Engineer: How does a nanobody grip a helical surface where greasy leucines sit beside acidic side chains? The target is a ribbon-helix-helix protein of the CopG family.

Target: MTSDARFVIISGQESLSDLHEMLLDVDRHLKLSRFALVTLLRRYLEDHISAEGVVDLMEALEMNERVNVDTPRDVGINDVLFELANPEINGDLTKAKALSLIKTLSSKGDGG

Starting nanobody: QVQLVESGGGLVQAGGSLRLSCAASGRTFSLYTMAWFRQAPGKEREFVAAVRLSGRTYYADSVKGRFTISRDNAKNTVFLQMNSLKPEDTAVYYCAALQAFGDGLTEEDAAYWGQGTQVTVSS

In silico complex, binder last:
Amino acid sequence: MTSDARFVIISGQESLSDLHEMLLDVDRHLKLSRFALVTLLRRYLEDHISAEGVVDLMEALEMNERVNVDTPRDVGINDVLFELANPEINGDLTKAKALSLIKTLSSKGDGG
Amino acid sequence: QVQLVESGGGLVQAGGSLRLSCAASGRTFSLYTMAWFRQAPGKEREFVAAVRLSGRTYYADSVKGRFTISRDNAKNTVFLQMNSLKPEDTAVYYCAALQAFGDGLTEEDAAYWGQGTQVTVSS
Repeated sequence: MTSDARFVIISGQESLSDLHEMLLDVDRHLKLSRFALVTLLRRYLEDHISAEGVVDLMEALEMNERVNVDTPRDVGINDVLFELANPEINGDLTKAKALSLIKTLSSKGDGG
Repeated sequence: QVQLVESGGGLVQAGGSLRLSCAASGRTFSLYTMAWFRQAPGKEREFVAAVRLSGRTYYADSVKGRFTISRDNAKNTVFLQMNSLKPEDTAVYYCAALQAFGDGLTEEDAAYWGQGTQVTVSS
């Protein structure tokens, strides 16, 4: 065994309690992918997480220095985090906004 | 582990104001939704106000426009400004830290409770 698993992938399927504990763990780095964000937004669409729960979670993810996105220049993830964590600036999360963000995270990114 | 300590309760005449404080210690305070509940004699504990990590606030209908909740994450402190107090506001007021990322505002959603502070409003 050459390494300890101090690195944990956020899948988006974790219980809210587990996500909370993961974010409190000062010894672990976390990876956040576009698929995890899509998964969390789909849980919102299915009424498994409230709009307010998503806002709080996105703010907690955005402000935690141990949460890493896969590419430093991939502004898509950081843009979505900012959009969702700041409803007073960007408007409230709605099912329409969630669908739009899922579409962006799943199929866009082709620059021209 | 979070510990919560309320202060600022007391006796006040109807129409008066009080400001309650709740000092939190322990792990990261800023991830919790922070709330105030109250319990009048012979009644069940009821929700008063909450402030989420995002800063969004919620109020029971009976206190809207009179009470203001706020939080100072740098000082790990939550406040309840209570204006235009009425005798029916008389209760023990409890600070609570509610389960993170949920939207429940009930007693069952509280992970941690303070010991309470008495507020008495005389007519």

Analyst: It has to cover the nonpolar patch while giving nearby charges polar partners. Initially, binder L31 and F101 lie around target H20 and A60, while binder R52 pairs with target D56. Numbering runs sequentially along each chain, without an antibody scheme. All structures and mutation effects here are computed, not measured.

Engineer: True or false: with Q99R in CDR3, predicted binding falls below the starting design's.

Analyst: False; it improves. Glutamine has no consistent contact, while arginine just grazes target S17 and H20, too lightly to explain much. Q99R enters the working design, the baseline for the next round.

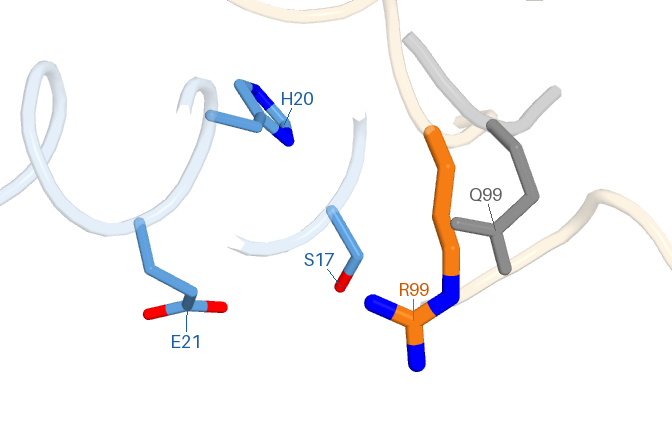
Q99R near target S17 and H20, with the old side chain gray, the new one orange and target residues blue. These views use one predicted model apiece and draw its polar contacts as dashes; the text goes by what most predictions agree on, which may be fewer bonds.

Engineer: Does the L53K variant, in CDR2, hold on more tightly?

Analyst: Seemingly not; its predicted grip loosens sharply, with no reliable pose. Leucine rests against target D56. Lysine might seem suited to that acid, but the position may need nonpolar packing. We keep leucine.

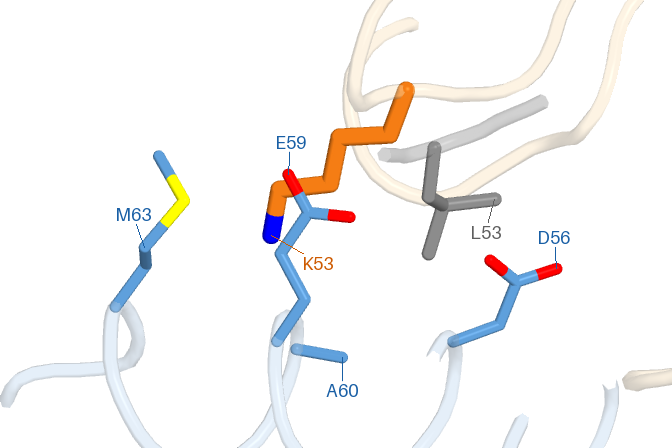
L53K beside target D56, E59 and A60.

Engineer: Could Y32L/F101T weaken the interaction?

Analyst: Yes, it likely weakens it greatly, and docking becomes uncertain. In CDR1, Y32 covers target H20 and L24; in CDR3, F101 nestles among target L16, L19, H20, L23, D56, L57 and A60. Smaller side chains probably leave gaps, though either mutation could be responsible. Both rings stay.

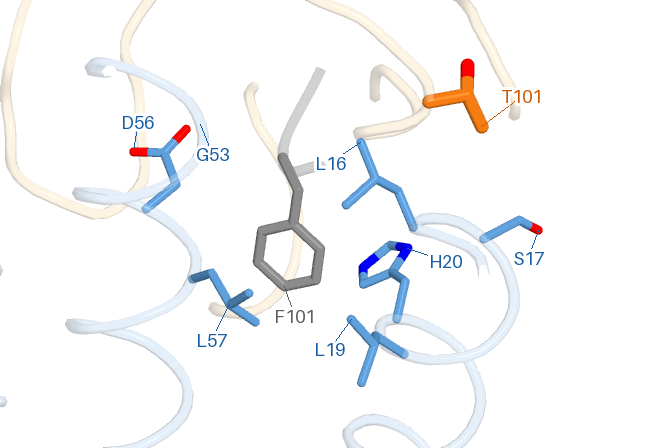
F101T laid onto the earlier pose, near target L16, H20 and L57.

Engineer: After L31Y in CDR1, how well does it bind?

Analyst: Probably less well than the working design. Tyrosine reaches target M63 and hydrogen-bonds to N64, but gives up leucine's contact with L23. Binder S54 and A100 also lose contacts, suggesting that the ring unsettles the fit. Leucine remains.

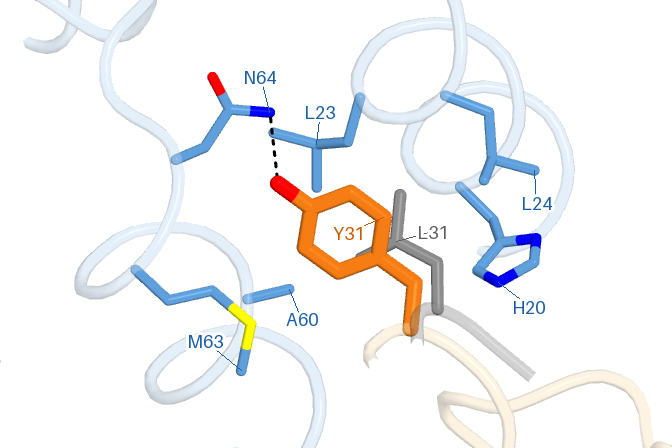
L31Y among target L23, L24, M63 and N64.

Engineer: Would you expect F101L/D103Y, both in CDR3, to loosen the hold?

Analyst: Yes, the predicted hold loosens drastically, without a dependable pose. Leucine may underfill the ring's space, and tyrosine replaces an aspartate that hydrogen-bonds to target S50. The effects are inseparable, and neither is kept.

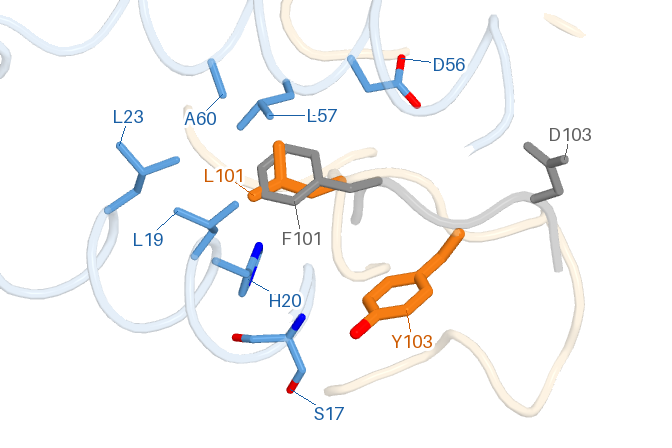
F101L/D103Y with target H20, L23 and L57.

Engineer: True or false: with Y32W/Y58I/F101Y, it no longer binds as well as the working design.

Analyst: True, predicted binding is far weaker. W32 retains target H20 and L24, and I58 in CDR2 loses a faint touch on E52. Y101 loses target L19, L23 and A60, perhaps because its hydroxyl suits that greasy patch poorly. None is tested alone, and all are dropped.

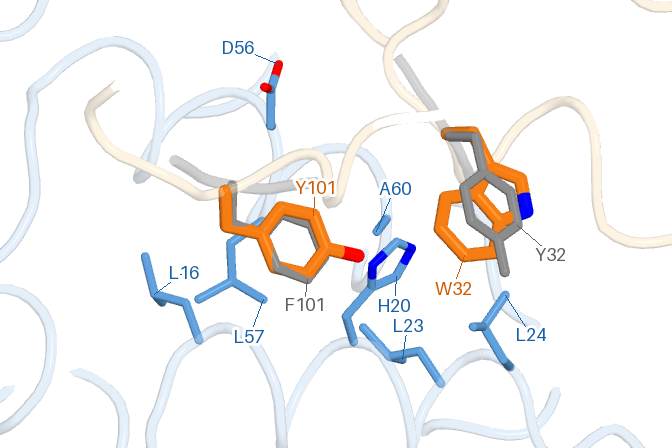
F101Y and Y32W around target H20, L23 and L24.

Engineer: Does L31Q/R52Y/A100Y hold on more tightly?

Analyst: Seemingly not; the modelled grip is much looser and the placement unreliable. This puts a polar group where L31 meets target L23, L24 and A60, removes R52's salt bridge to D56, and adds bulk where A100 meets H20. Any could hurt, so none stays.

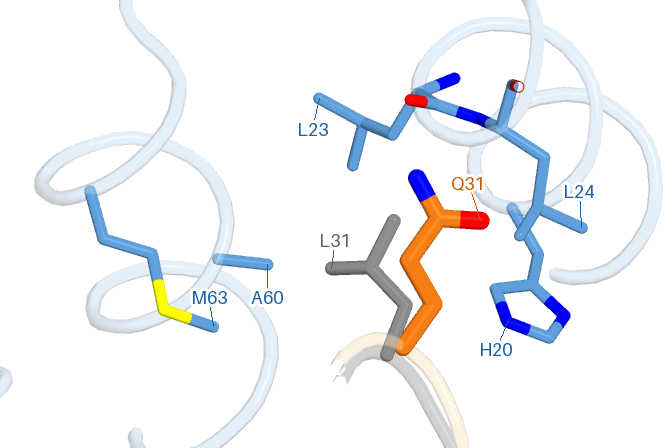
L31Q laid onto the earlier pose, near target L23, L24 and A60.

Engineer: Could S30E/S54G/A100T, one in each CDR, weaken the interaction?

Analyst: Unlikely; it should strengthen it. E30 rests on target M63, which serine only brushed. Position 54's backbone hydrogen bond moves from target D56 to E59, and T100 bonds to the backbone of S17, where alanine simply lay against H20. Binder R52 also gains a salt bridge to E52. Credit cannot be divided, and all three join the working design.

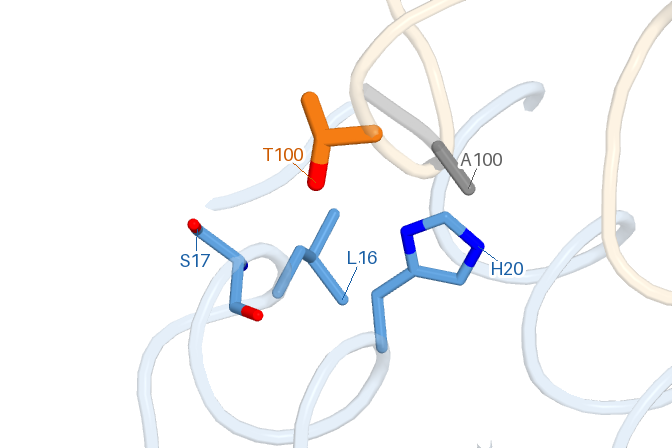
A100T beside target L16, S17 and H20.

Engineer: After T28I/Y58F/G102R, how well does it bind?

Analyst: Probably far less well, with no trustworthy pose. T28 in CDR1 lies on target L24, Y58 hydrogen-bonds to E52, and G102's backbone in CDR3 bonds to D56. Losing the tyrosine hydroxyl or crowding the glycine site could each matter. We discard the set.

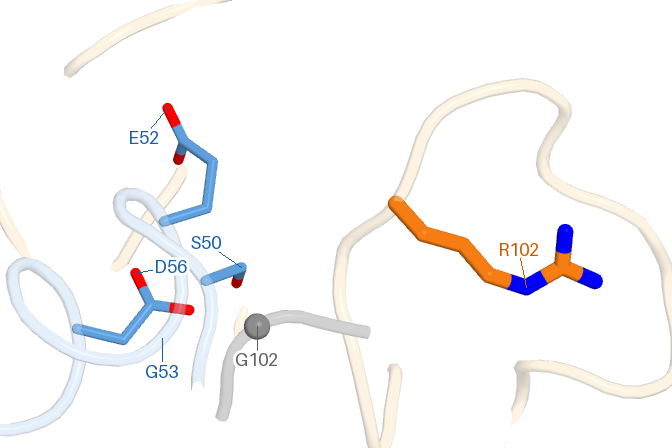
G102R laid onto the earlier pose, near target E52, G53 and D56.

Engineer: Would you expect Y58R to loosen the hold?

Analyst: No, the predicted hold is about the same. A salt bridge to target E52 replaces the hydrogen bond, so either polar partner seems adequate. With no gain, tyrosine stays.

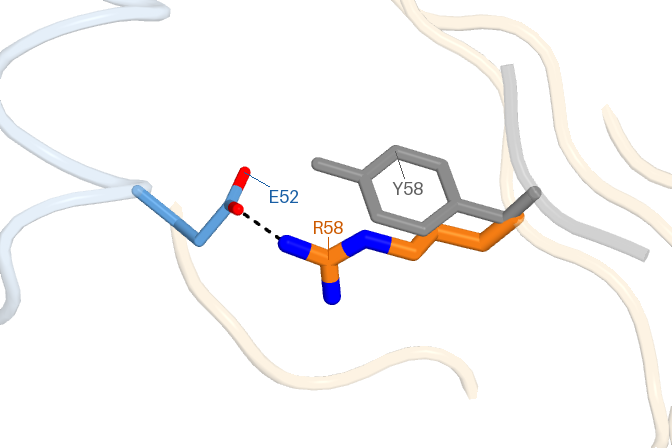
Y58R beside target E52.

Engineer: True or false: with G54I, it binds less well than the working design.

Analyst: True, and the predicted loss is large. Isoleucine presses on target E59 in place of the backbone hydrogen bond, and binder R52 loses its packing on E52. Serine and glycine both fit, so this stretch of CDR2 may need a small residue. Glycine stays.

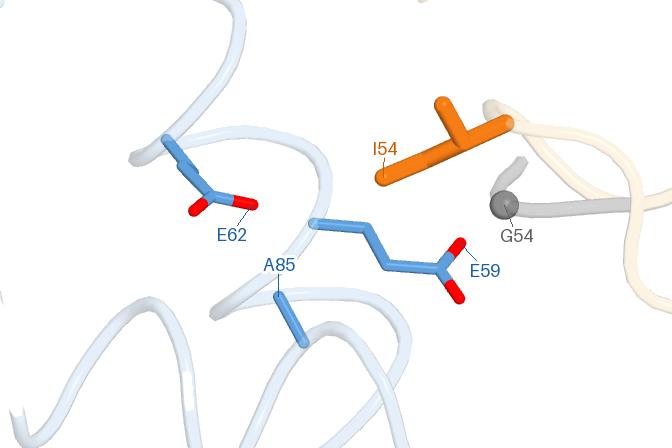
G54I near target E59 and E62.

Engineer: Does L31V hold on more tightly?

Analyst: Seemingly not; its computed grip loosens greatly. Valine keeps the backbone bond to target H20 and contact with L24, but misses L23 and A60. Tyrosine also loses L23, suggesting that shape matters beyond greasiness. We retain leucine.

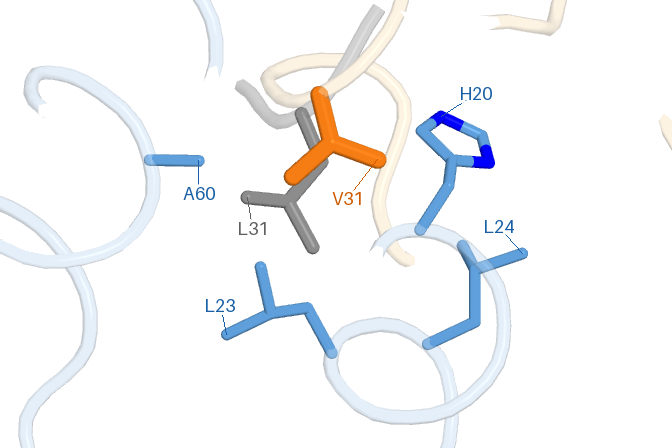
L31V among target H20, L23, L24 and A60.

Engineer: Could R56N/Y58V, in CDR2, weaken the interaction?

Analyst: Yes, it likely weakens it. Arginine skims target E52, P87 and D92; asparagine skims P87 and E88. Valine cannot hydrogen-bond to E52, and binder R52's bridge to it disappears while binder D103 comes close. That acid seems left without partners, and neither mutation is kept.

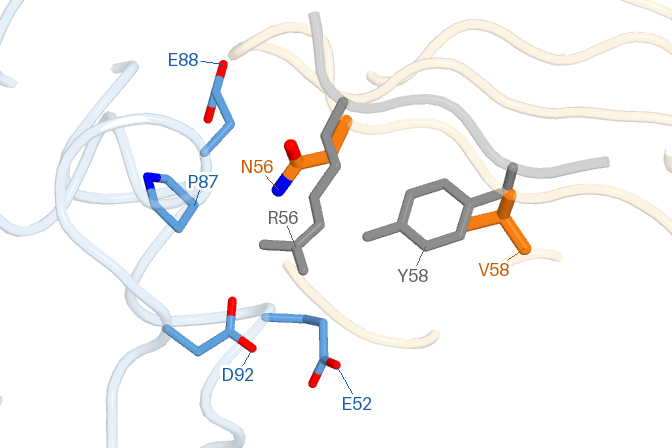
R56N/Y58V near target E52, P87 and E88.

Engineer: After G102L, how well does it bind?

Analyst: Probably much less well. Leucine reaches target L16, but the backbone bond to D56 goes, along with hydrogen bonds from binder R99 and T100. A bulky side chain apparently displaces CDR3, so glycine remains.

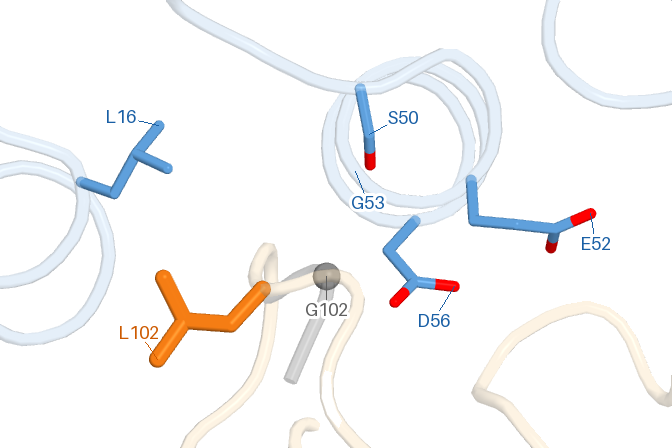
G102L near target L16, G53 and D56.

Engineer: Would you expect R99P/T100A/G102P to loosen the hold?

Analyst: Yes, severely in the prediction, with no credible pose. These positions hydrogen-bond to target H20, S17 and D56, respectively. Proline lacks a backbone NH and restricts the loop, while alanine lacks threonine's hydroxyl. Individual effects are unknown, and all are rejected.

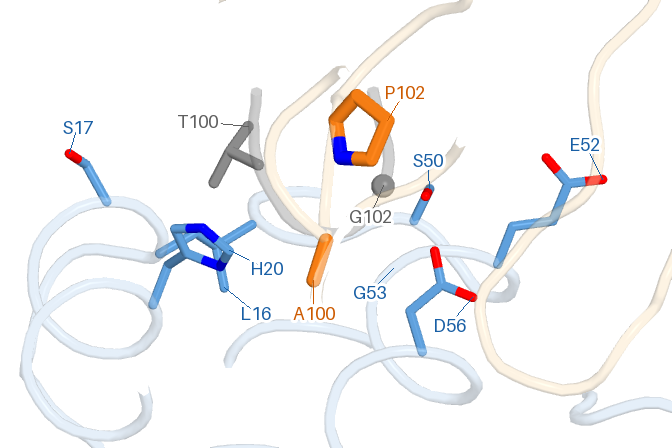
T100A and G102P near target S17, H20 and D56.

Engineer: True or false: with D103S/D109E, in CDR3, it no longer binds as well as the working design.

Analyst: False; it is predicted to bind better. Neither position has a lasting target contact before or after, and binder T100 even loses its bond to S17. The contacts do not explain the gain. Both mutations are carried forward.

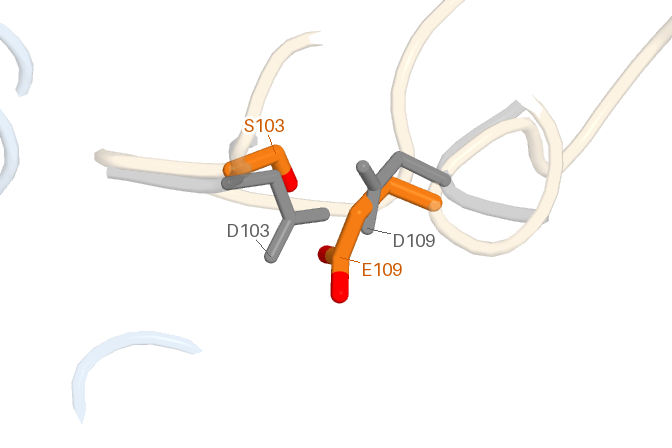
D103S/D109E, with no target residue close enough to be drawn.

Engineer: Does R27I/G54H/F101S hold on more tightly?

Analyst: Seemingly not; the predicted grip is far weaker and the pose unresolved. R27 in CDR1 lies on target V26, G54 bonds to E59, and F101 fills the nonpolar patch. Bulk at 54 and the missing ring are both plausible causes. Nothing is adopted.

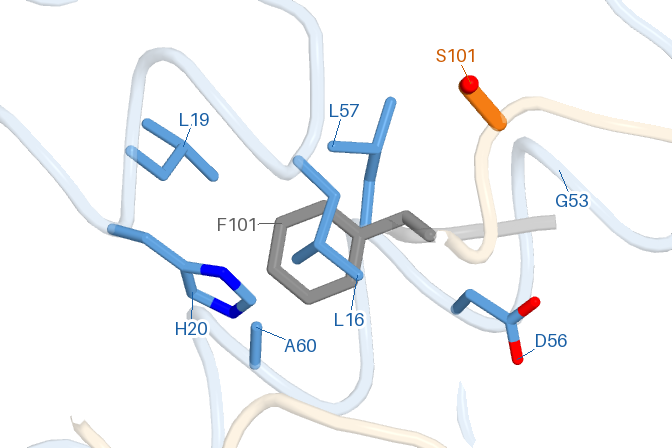
F101S among target L16, L19, H20 and L57.

Engineer: Could R27Y/L31R/R56Y weaken the interaction?

Analyst: Yes, likely by a lot, leaving no convincing pose. Besides changing the contact with target V26, this brings charge toward L23 and L24 and removes binder R56's salt bridge to E52. No single cause is isolated, and the working design stands.

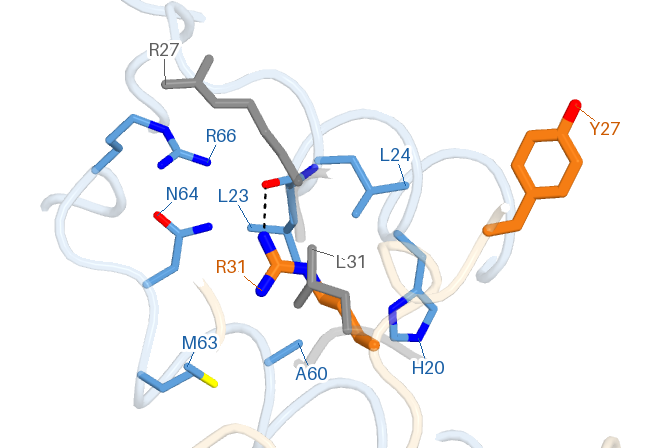
L31R and R27Y with target L23, L24 and M63.

Engineer: After E30L in CDR1, how well does it bind?

Analyst: Probably about as well as before. Both side chains lean on target M63, so the charge seems dispensable. Glutamate stays.

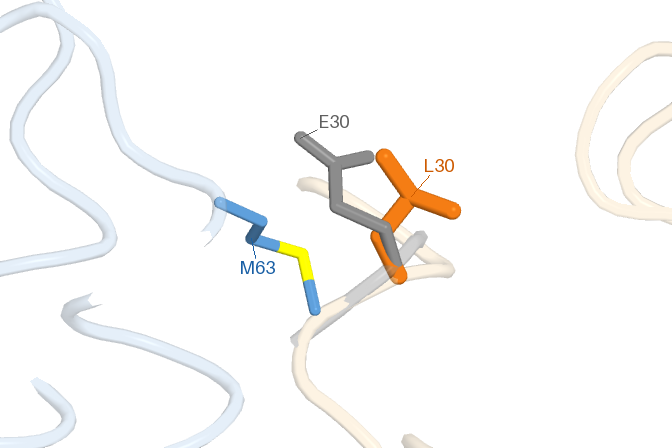
E30L beside target M63.

Engineer: Which design comes out best overall?

Analyst: The one carrying S30E/S54G/Q99R/A100T/D103S/D109E, which has a confidently modelled interface and is predicted to bind far better than the start.

Its sequence: QVQLVESGGGLVQAGGSLRLSCAASGRTFELYTMAWFRQAPGKEREFVAAVRLGGRTYYADSVKGRFTISRDNAKNTVFLQMNSLKPEDTAVYYCAALRTFGSGLTEEEAAYWGQGTQVTVSS

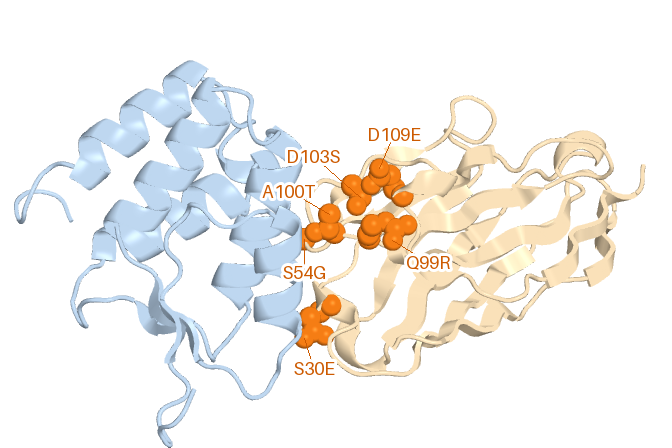
The final complex, target pale blue and binder pale orange, with side chains that differ from the start as orange spheres.

Engineer: What does this target want from a binder?

Analyst: The predictions favor a fitted nonpolar core. Binder L31 covers target L23, L24 and A60, with Y32 over H20 and L24, and L53 against D56 and A60. F101 fills the patch around target L16, L19, L23 and L57; every variant replacing it fares far worse, though it never changes alone.

Beside that core, they favor partners for the acids: binder R52 for target E52 and D56, and R56 plus tyrosine or arginine at 58 for E52. Glycines at binder 54 and 102 allow backbone bonds to target E59 and D56, while position 30 accepts glutamate or leucine. They disfavor bulk at those glycines, lysine at 53, a shorter or larger residue at 31, and leaving target E52 unpartnered.